Variants of a minibinder against an Alteromonadales pullulanase

The binder covered a surface of this Alteromonadales pullulanase made of several loops and their neighboring strands, with hydrophobic side chains set among glutamates and other polar residues.

Target sequence: MKKLIFLTALFIGISSSNASEINPKDLIEIWGNSEDGGKTFWGYDQYFADGSLKSWGQIPETPVKYKLEGTYQVKHKFKLSSCLTISKTSHPEFIPTGTHWCDEIIKLNDKVFTFKSSNGKMTTLYRQNPK

Starting design, a helical minibinder of 94 residues: MSDDDADRTFAERTAAVVREEGLADHLSPENLVDLNIYIMRLVGRVLRERLGPRPAETVPERYAEIADDFVRELPEILRRDPELRAALRARLGR

The predicted pose of the binder on its target:
């Protein structure tokens, strides 16, 4: 096997290319929302292969338990994004049916799903069914 | 029938506060949902401080009423509490 003199630059390029190998099928999972780095979870988002989504949990420090259903669509235009639309909500008073938004997928691997909201806020979710 | 405030949902009332108090130039659906969750947590913290541990377990049927009353008073609260006002503006992301 031939090794090129540019292997050092190639290895640096490989390290910096982790984001370019994001596979949208890795979204198909239950993801946990955590305020303590994945030790405890207050809510869960489940992405299904058919493009449907479910979300449920309890808002921290409150008795409010919620359930949401909707759809997601992965888009590849200028950035890799997941766009969600809520079709059922247990609490339309703060998450109405028809609520729609898109998040930029920053990291998606065997442990975490990190996304960037339109306001620049970063969120990391934790895979619940490790293999 | 009811006036506009009486017919508004919690989400509609919080959006009105953002606009009336000039807390953000633009309000996306995501920003509004995040704000609503933050307000619900503030109410839970206040209830725990006033009623002791696990106030929601002792007065669960009144939680929505108390949260709604909090939002109705929020404009006056923000005028007296610049730290809370600044926290809300930061959460909305401008």
């Amino acid at each position: 096997m031939k090794k090129l003199i540019f292997l050092t630059a190639l290895f640096i390029g490989i390290s910096s290319s982790n984001a370019s190998e994001i596979n949208p099928k890795d979204l198909i999972e239950i993801w946990g929302n955590s305020e303590d780095g994945g030790k405890t979870f207050w809510g869960y988002d489940q992405y299904f292969a058919d493009g449907s989504l479910k979300s449920w949990g309890q808002i921290p420090e409150t008795p409010v338990k919620y359930k949401l259903e909707g759809t997601y669509q992965v888009k590849h235009k200028f950035k890799l994004s997941s766009c969600l639309t809520i079709s059922k909500t247990s609490h339309p008073e703060f998450i109405p049916t028809g609520t729609h938004w898109c998040d930029e997928i920053i990291k998606l691997n065997d442990k975490v799903f990190t996304f960037k909201s339109s306001n620049g806020k970063m969120t990391t979710l934790y895979r619940q069914n490790p293999k | 029938m009811s006036d506009d405030d009486a017919d508004r949902t919690f989400a509609e009332r919080t959006a009105a506060v953002v606009r009336e108090e000039g807390l953000a130039d633009h309000l996306s659906p995501e920003n509004l949902v995040d704000l609503n969750i933050y307000i619900m947590r503030l109410v839970g913290r206040v209830l725990r401080e006033r009623l002791g541990p696990r106030p929601a377990e002792t007065v669960p049927e009144r939680y929505a009423e108390i949260a709604d009353d909090f939002v109705r008073e929020l404009p006056e609260i923000l005028r007296r509490d610049p730290e809370l006002r600044a926290a809300l503006r930061a959460r909305l992301g401008r």

All structures and outcomes here were computed from the predicted interface, and none was measured. Each round edited the baseline, meaning the best design up to that point.

Round 1 made P55Y/T58V, in binder helix 3 and the following loop, where neither residue had a steady target contact. Relative to the baseline, the pair was predicted to bind better. Y55 hydrogen-bonded to the backbone of target E61, while V58 grazed target P63. The hydrogen bond was a plausible contributor, though this round could not separate the edits. Both were carried forward.

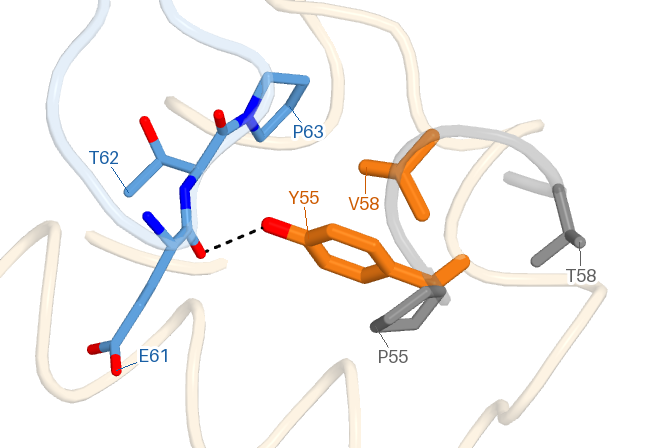
P55Y/T58V beside target E61, T62 and P63, with old side chains gray, new ones orange and target residues blue. Here and below, any dashes link polar atoms that lie close in one sampled model; the description keeps to bonds found in a majority of the models.

Round 2 made Y63R in helix 4, where the tyrosine lay against target T62, P63 and V64. The edit severely impaired predicted binding and was dropped. The binder could no longer be placed reliably, perhaps because a flexible, charged side chain suited this largely nonpolar patch poorly.

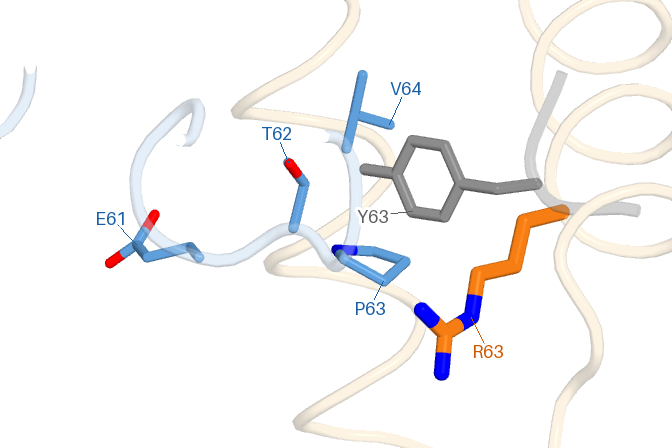
Y63R laid onto the earlier design's pose, with target E61, T62, P63 and V64.

Round 3 replaced the same tyrosine by Y63F. With this edit, binding was expected to be far better, and it joined the baseline. F63 kept the packing against target T62, P63 and V64, while binder T9 gained contact with target E93 and binder P60 with target P63. Removing the hydroxyl may have let the ring settle without the cost of burying a polar group.

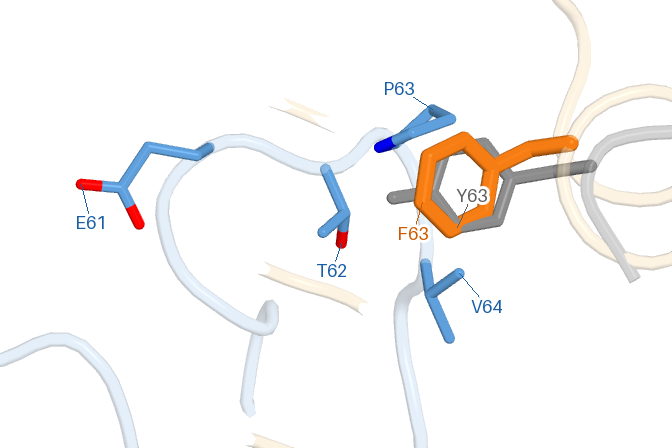
Y63F with target E61, T62, P63 and V64.

Round 4 evaluated F10L/G44I. F10, in helix 1, rested on target E93 and F94, and G44, in helix 2, just brushed target E61. The result was modelled as a far looser binder than the baseline and was discarded. No dependable pose emerged, so lost aromatic packing, crowding where glycine had left room, or both could have been responsible.

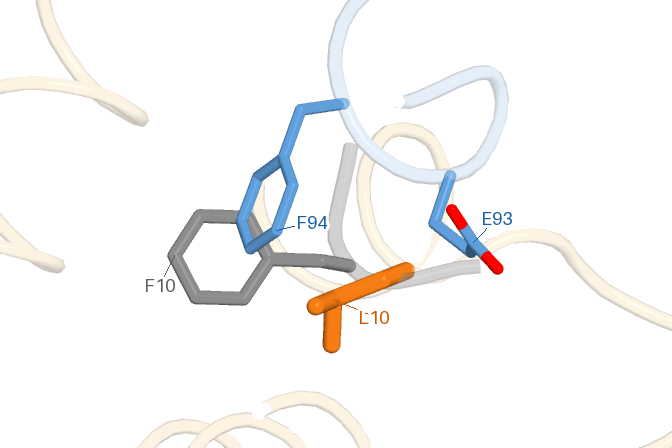
F10L with target E93 and F94.

Round 5 made M40W/R41I in helix 2. M40 touched target I59 and F94, while R41 formed salt bridges with target E35 and E61 and lay across target I59 and P60. Relative to the baseline, the pair was predicted to bind worse and was not kept. W40 added target V64 to the methionine's contacts, and I41 touched target P60 and E61. The arginine's salt bridges were gone, and binder R48 replaced R45 in pairing with target E61. Those losses may have outweighed the added packing, but neither edit was tested alone.

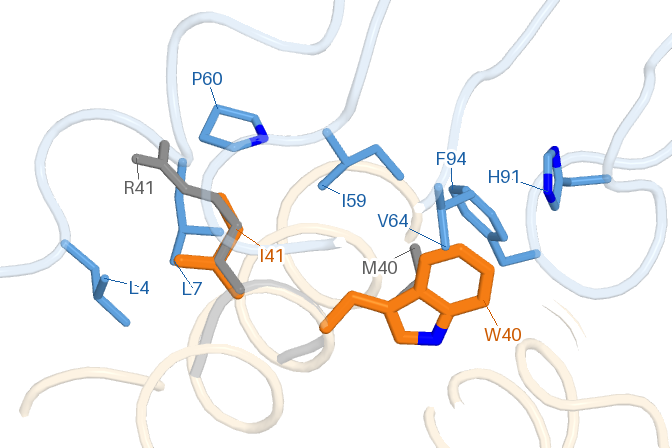
M40W/R41I, the old binder laid onto the new pose, with target L4, L7, I59, P60, V64, H91 and F94.

Round 6 changed only that bridging arginine, by R41E. This impaired predicted binding, and the baseline stood. E41 still touched target P60 but sat near the like charge of target E35, and binder R48 again took target E61 over from R45. Lost salt bridges were a likely cause, possibly compounded by repulsion.

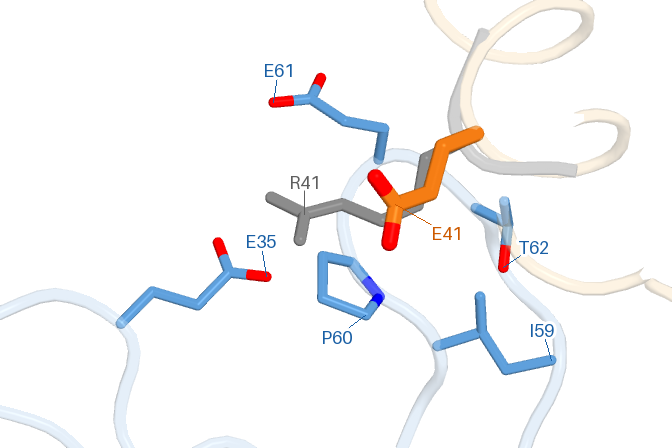
R41E with target E35, I59, P60, E61 and T62.

Round 7 made L92K in helix 5, at a leucine with no consistent target contact. With this edit, binding was expected to be far poorer, so the leucine stayed. K92 made no steady contact either, leaving the result unexplained by the interface. One possibility was that the leucine supported the binder's own fold.

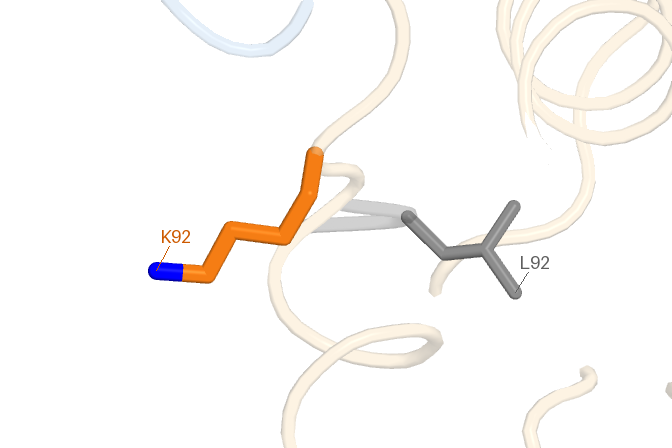
L92K, the old binder laid onto the new pose, with no target residue close enough to draw.

Round 8 evaluated V58Y/P60M. Binder V58, in the loop, skimmed target P63, and binder P60, in helix 4, packed against that same residue. The result was modelled as a far looser binder and was set aside. Its placement was too uncertain to read contacts from. Added bulk or the loss of proline's rigidity might have disturbed the entry into helix 4.

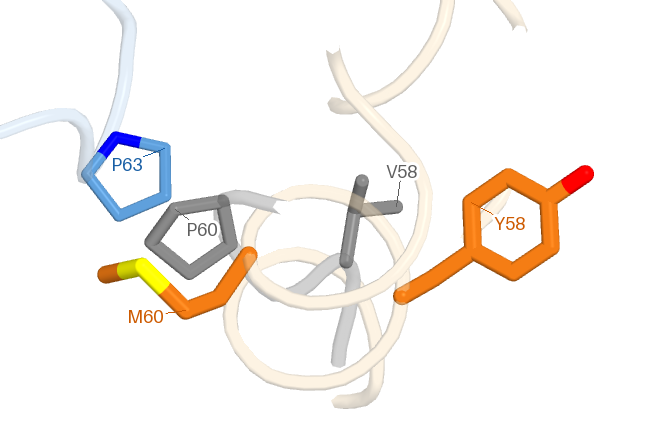
V58Y/P60M with target P63.

Round 9 made D34Y in helix 2, where the aspartate formed a salt bridge with target K121. Relative to the baseline, it was predicted to bind about the same, and D34 was retained. Y34 hydrogen-bonded to target S117 instead, suggesting a roughly even trade of polar contacts.

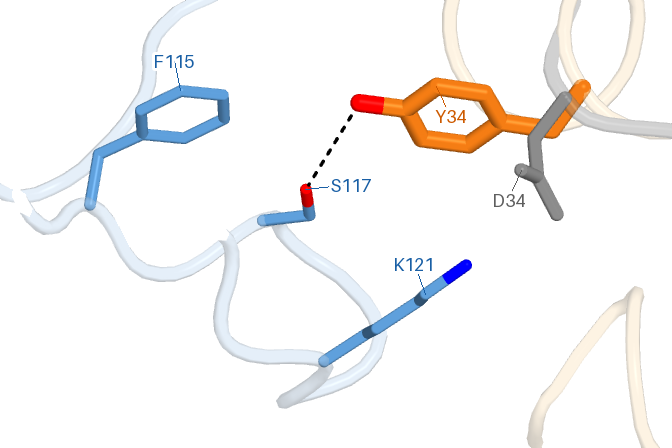
D34Y with target F115, S117 and K121.

Round 10 made N31H in helix 2, at an asparagine that touched and hydrogen-bonded to target N119. The edit hardly moved predicted binding and was not adopted. H31 reproduced both interactions, which probably explained the tolerance, although binder E30 lost its hydrogen bond to target S117.

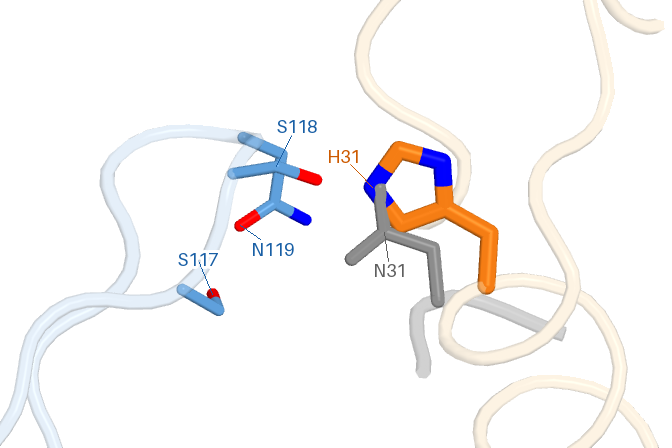
N31H with target S117, S118 and N119.

Round 11 made N36F in helix 2, where the asparagine leaned on target F94 and hydrogen-bonded to its backbone. With this edit, binding was expected to be poorer, and N36 stayed. F36 reached target I59, H91, F94 and I95, and binder M40 gained target V64. However, the hydrogen bond disappeared, as did the salt bridges from binder R41 and R45 to target E61. The ring seemed to gain packing at the expense of more useful polar contacts.

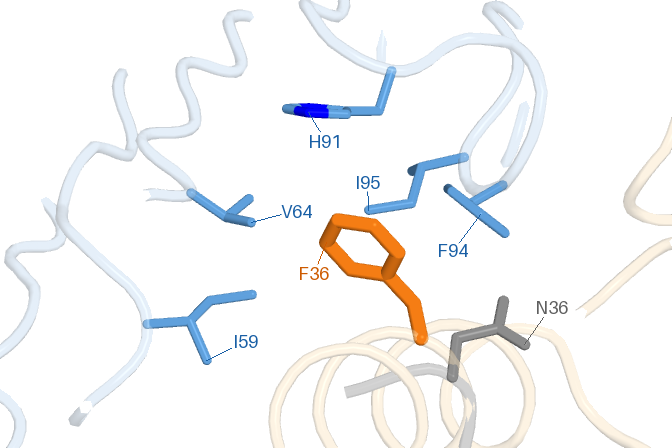
N36F with target I59, V64, H91, F94 and I95.

Round 12 evaluated R41V, at the arginine that paired with target E35 and E61. The result was modelled as a looser binder and was dropped. V41 touched target P60 and E61, binder R48 replaced R45 at target E61, and binder E30 lost its bond to target S117. A small nonpolar side chain apparently could not make up for the salt bridges.

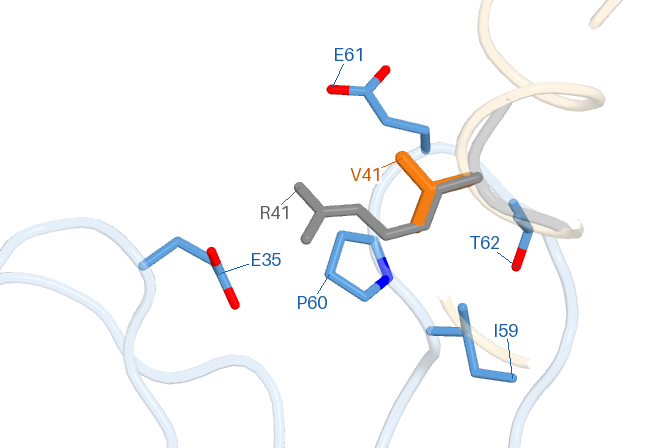
R41V with target E35, I59, P60, E61 and T62.

Round 13 made Y55L in helix 3, at the tyrosine bonded to the backbone of target E61. Relative to the baseline, it was predicted to bind worse, so Y55 remained. L55 only grazed target E61 and P63, binder P60 came off target P63, and binder E30 lost its bond to target S117. With V58 unchanged, this supported a role for the tyrosine itself, probably through its reach and hydroxyl.

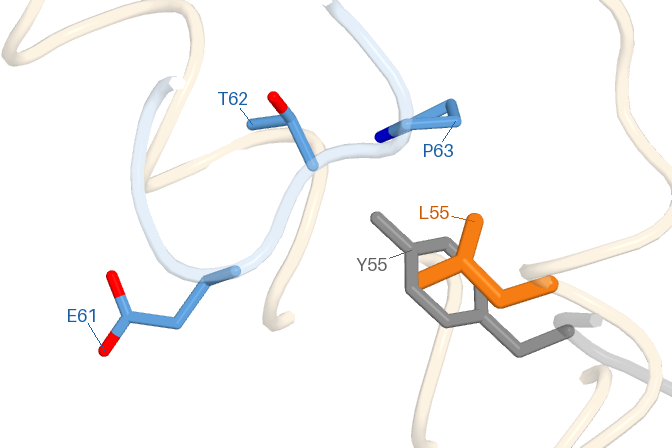
Y55L with target E61, T62 and P63.

Round 14 made R41K, again at the arginine spanning target E35 and E61. The edit greatly impaired predicted binding and was rejected. K41 kept the bridge to target E35 and the packing on target I59, but lost target P60 and E61, while binder R48 again displaced R45. Positive charge alone seemed insufficient, perhaps because lysine lacks arginine's broad, branched hydrogen-bonding group.

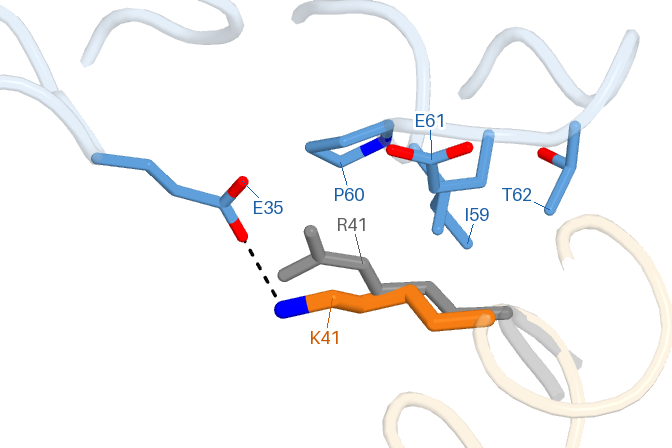
R41K with target E35, I59, P60, E61 and T62.

Round 15 replaced that same arginine by R41N. With this edit, binding was expected to be far poorer, and the baseline held. N41 hydrogen-bonded to the backbone of target P60, with the same switch from binder R45 to R48 and loss of the binder E30 hydrogen bond. Missing salt bridges probably mattered again, though the contacts did not explain why lysine and asparagine fared worse than glutamate or valine.

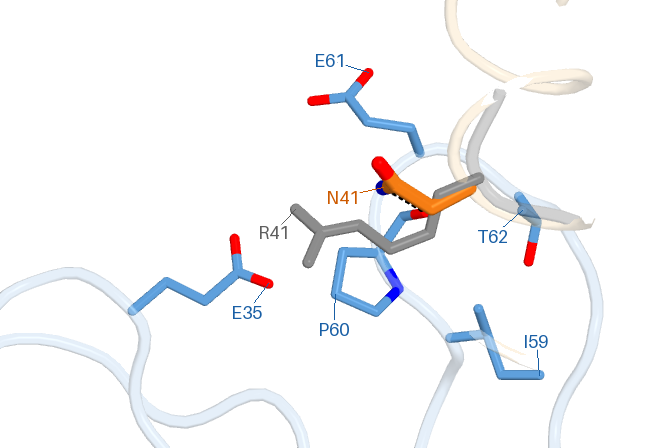
R41N with target E35, I59, P60, E61 and T62.

Round 16 evaluated V33I in helix 2, where the valine sat on target I95. The result was modelled as a tighter binder and became the baseline. I33 kept target I95 and also reached target W101. The extra carbon probably filled hydrophobic space well enough to offset the hydrogen bonds lost from binder E30 to target S117 and from binder N36 to the backbone of target F94.

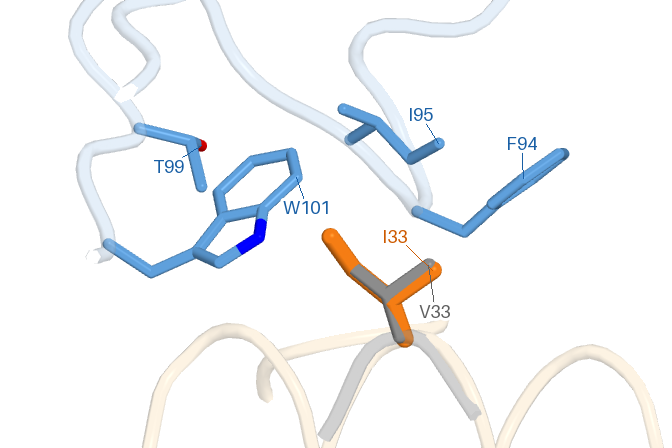
V33I with target F94, I95, T99 and W101.

The best design overall carried V33I/P55Y/T58V/Y63F. It had a confidently modelled interface and was predicted to bind far better than the start.

Final sequence: MSDDDADRTFAERTAAVVREEGLADHLSPENLIDLNIYIMRLVGRVLRERLGPRYAEVVPERFAEIADDFVRELPEILRRDPELRAALRARLGR

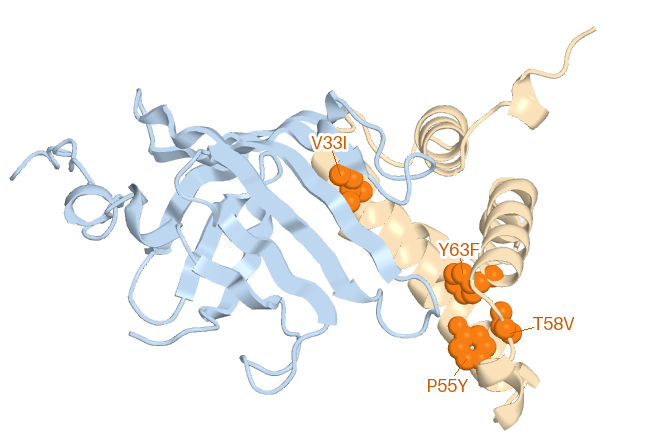
The whole final complex, with the target pale blue, the binder pale orange and side chains that differ from the start as orange spheres.

For this target, the predictions favored closely fitted nonpolar side chains beside a specific charged network. They preferred phenylalanine at binder position 63 against target T62, P63 and V64, and isoleucine at 33 against target I95 and W101. Arginine at 41, bridging target E35 and E61 with binder R45 alongside, outranked every replacement tried, and tyrosine at 55 supplied a hydrogen bond to the target backbone. Binder positions 31 and 34 each tolerated another hydrogen-bonding side chain. The predictions disfavored arginine at 63, a bulky ring at 36 and lysine at 92, even though 92 had no steady target contact. They also favored retaining binder F10 with G44, and V58 with P60, although that evidence came only from paired edits.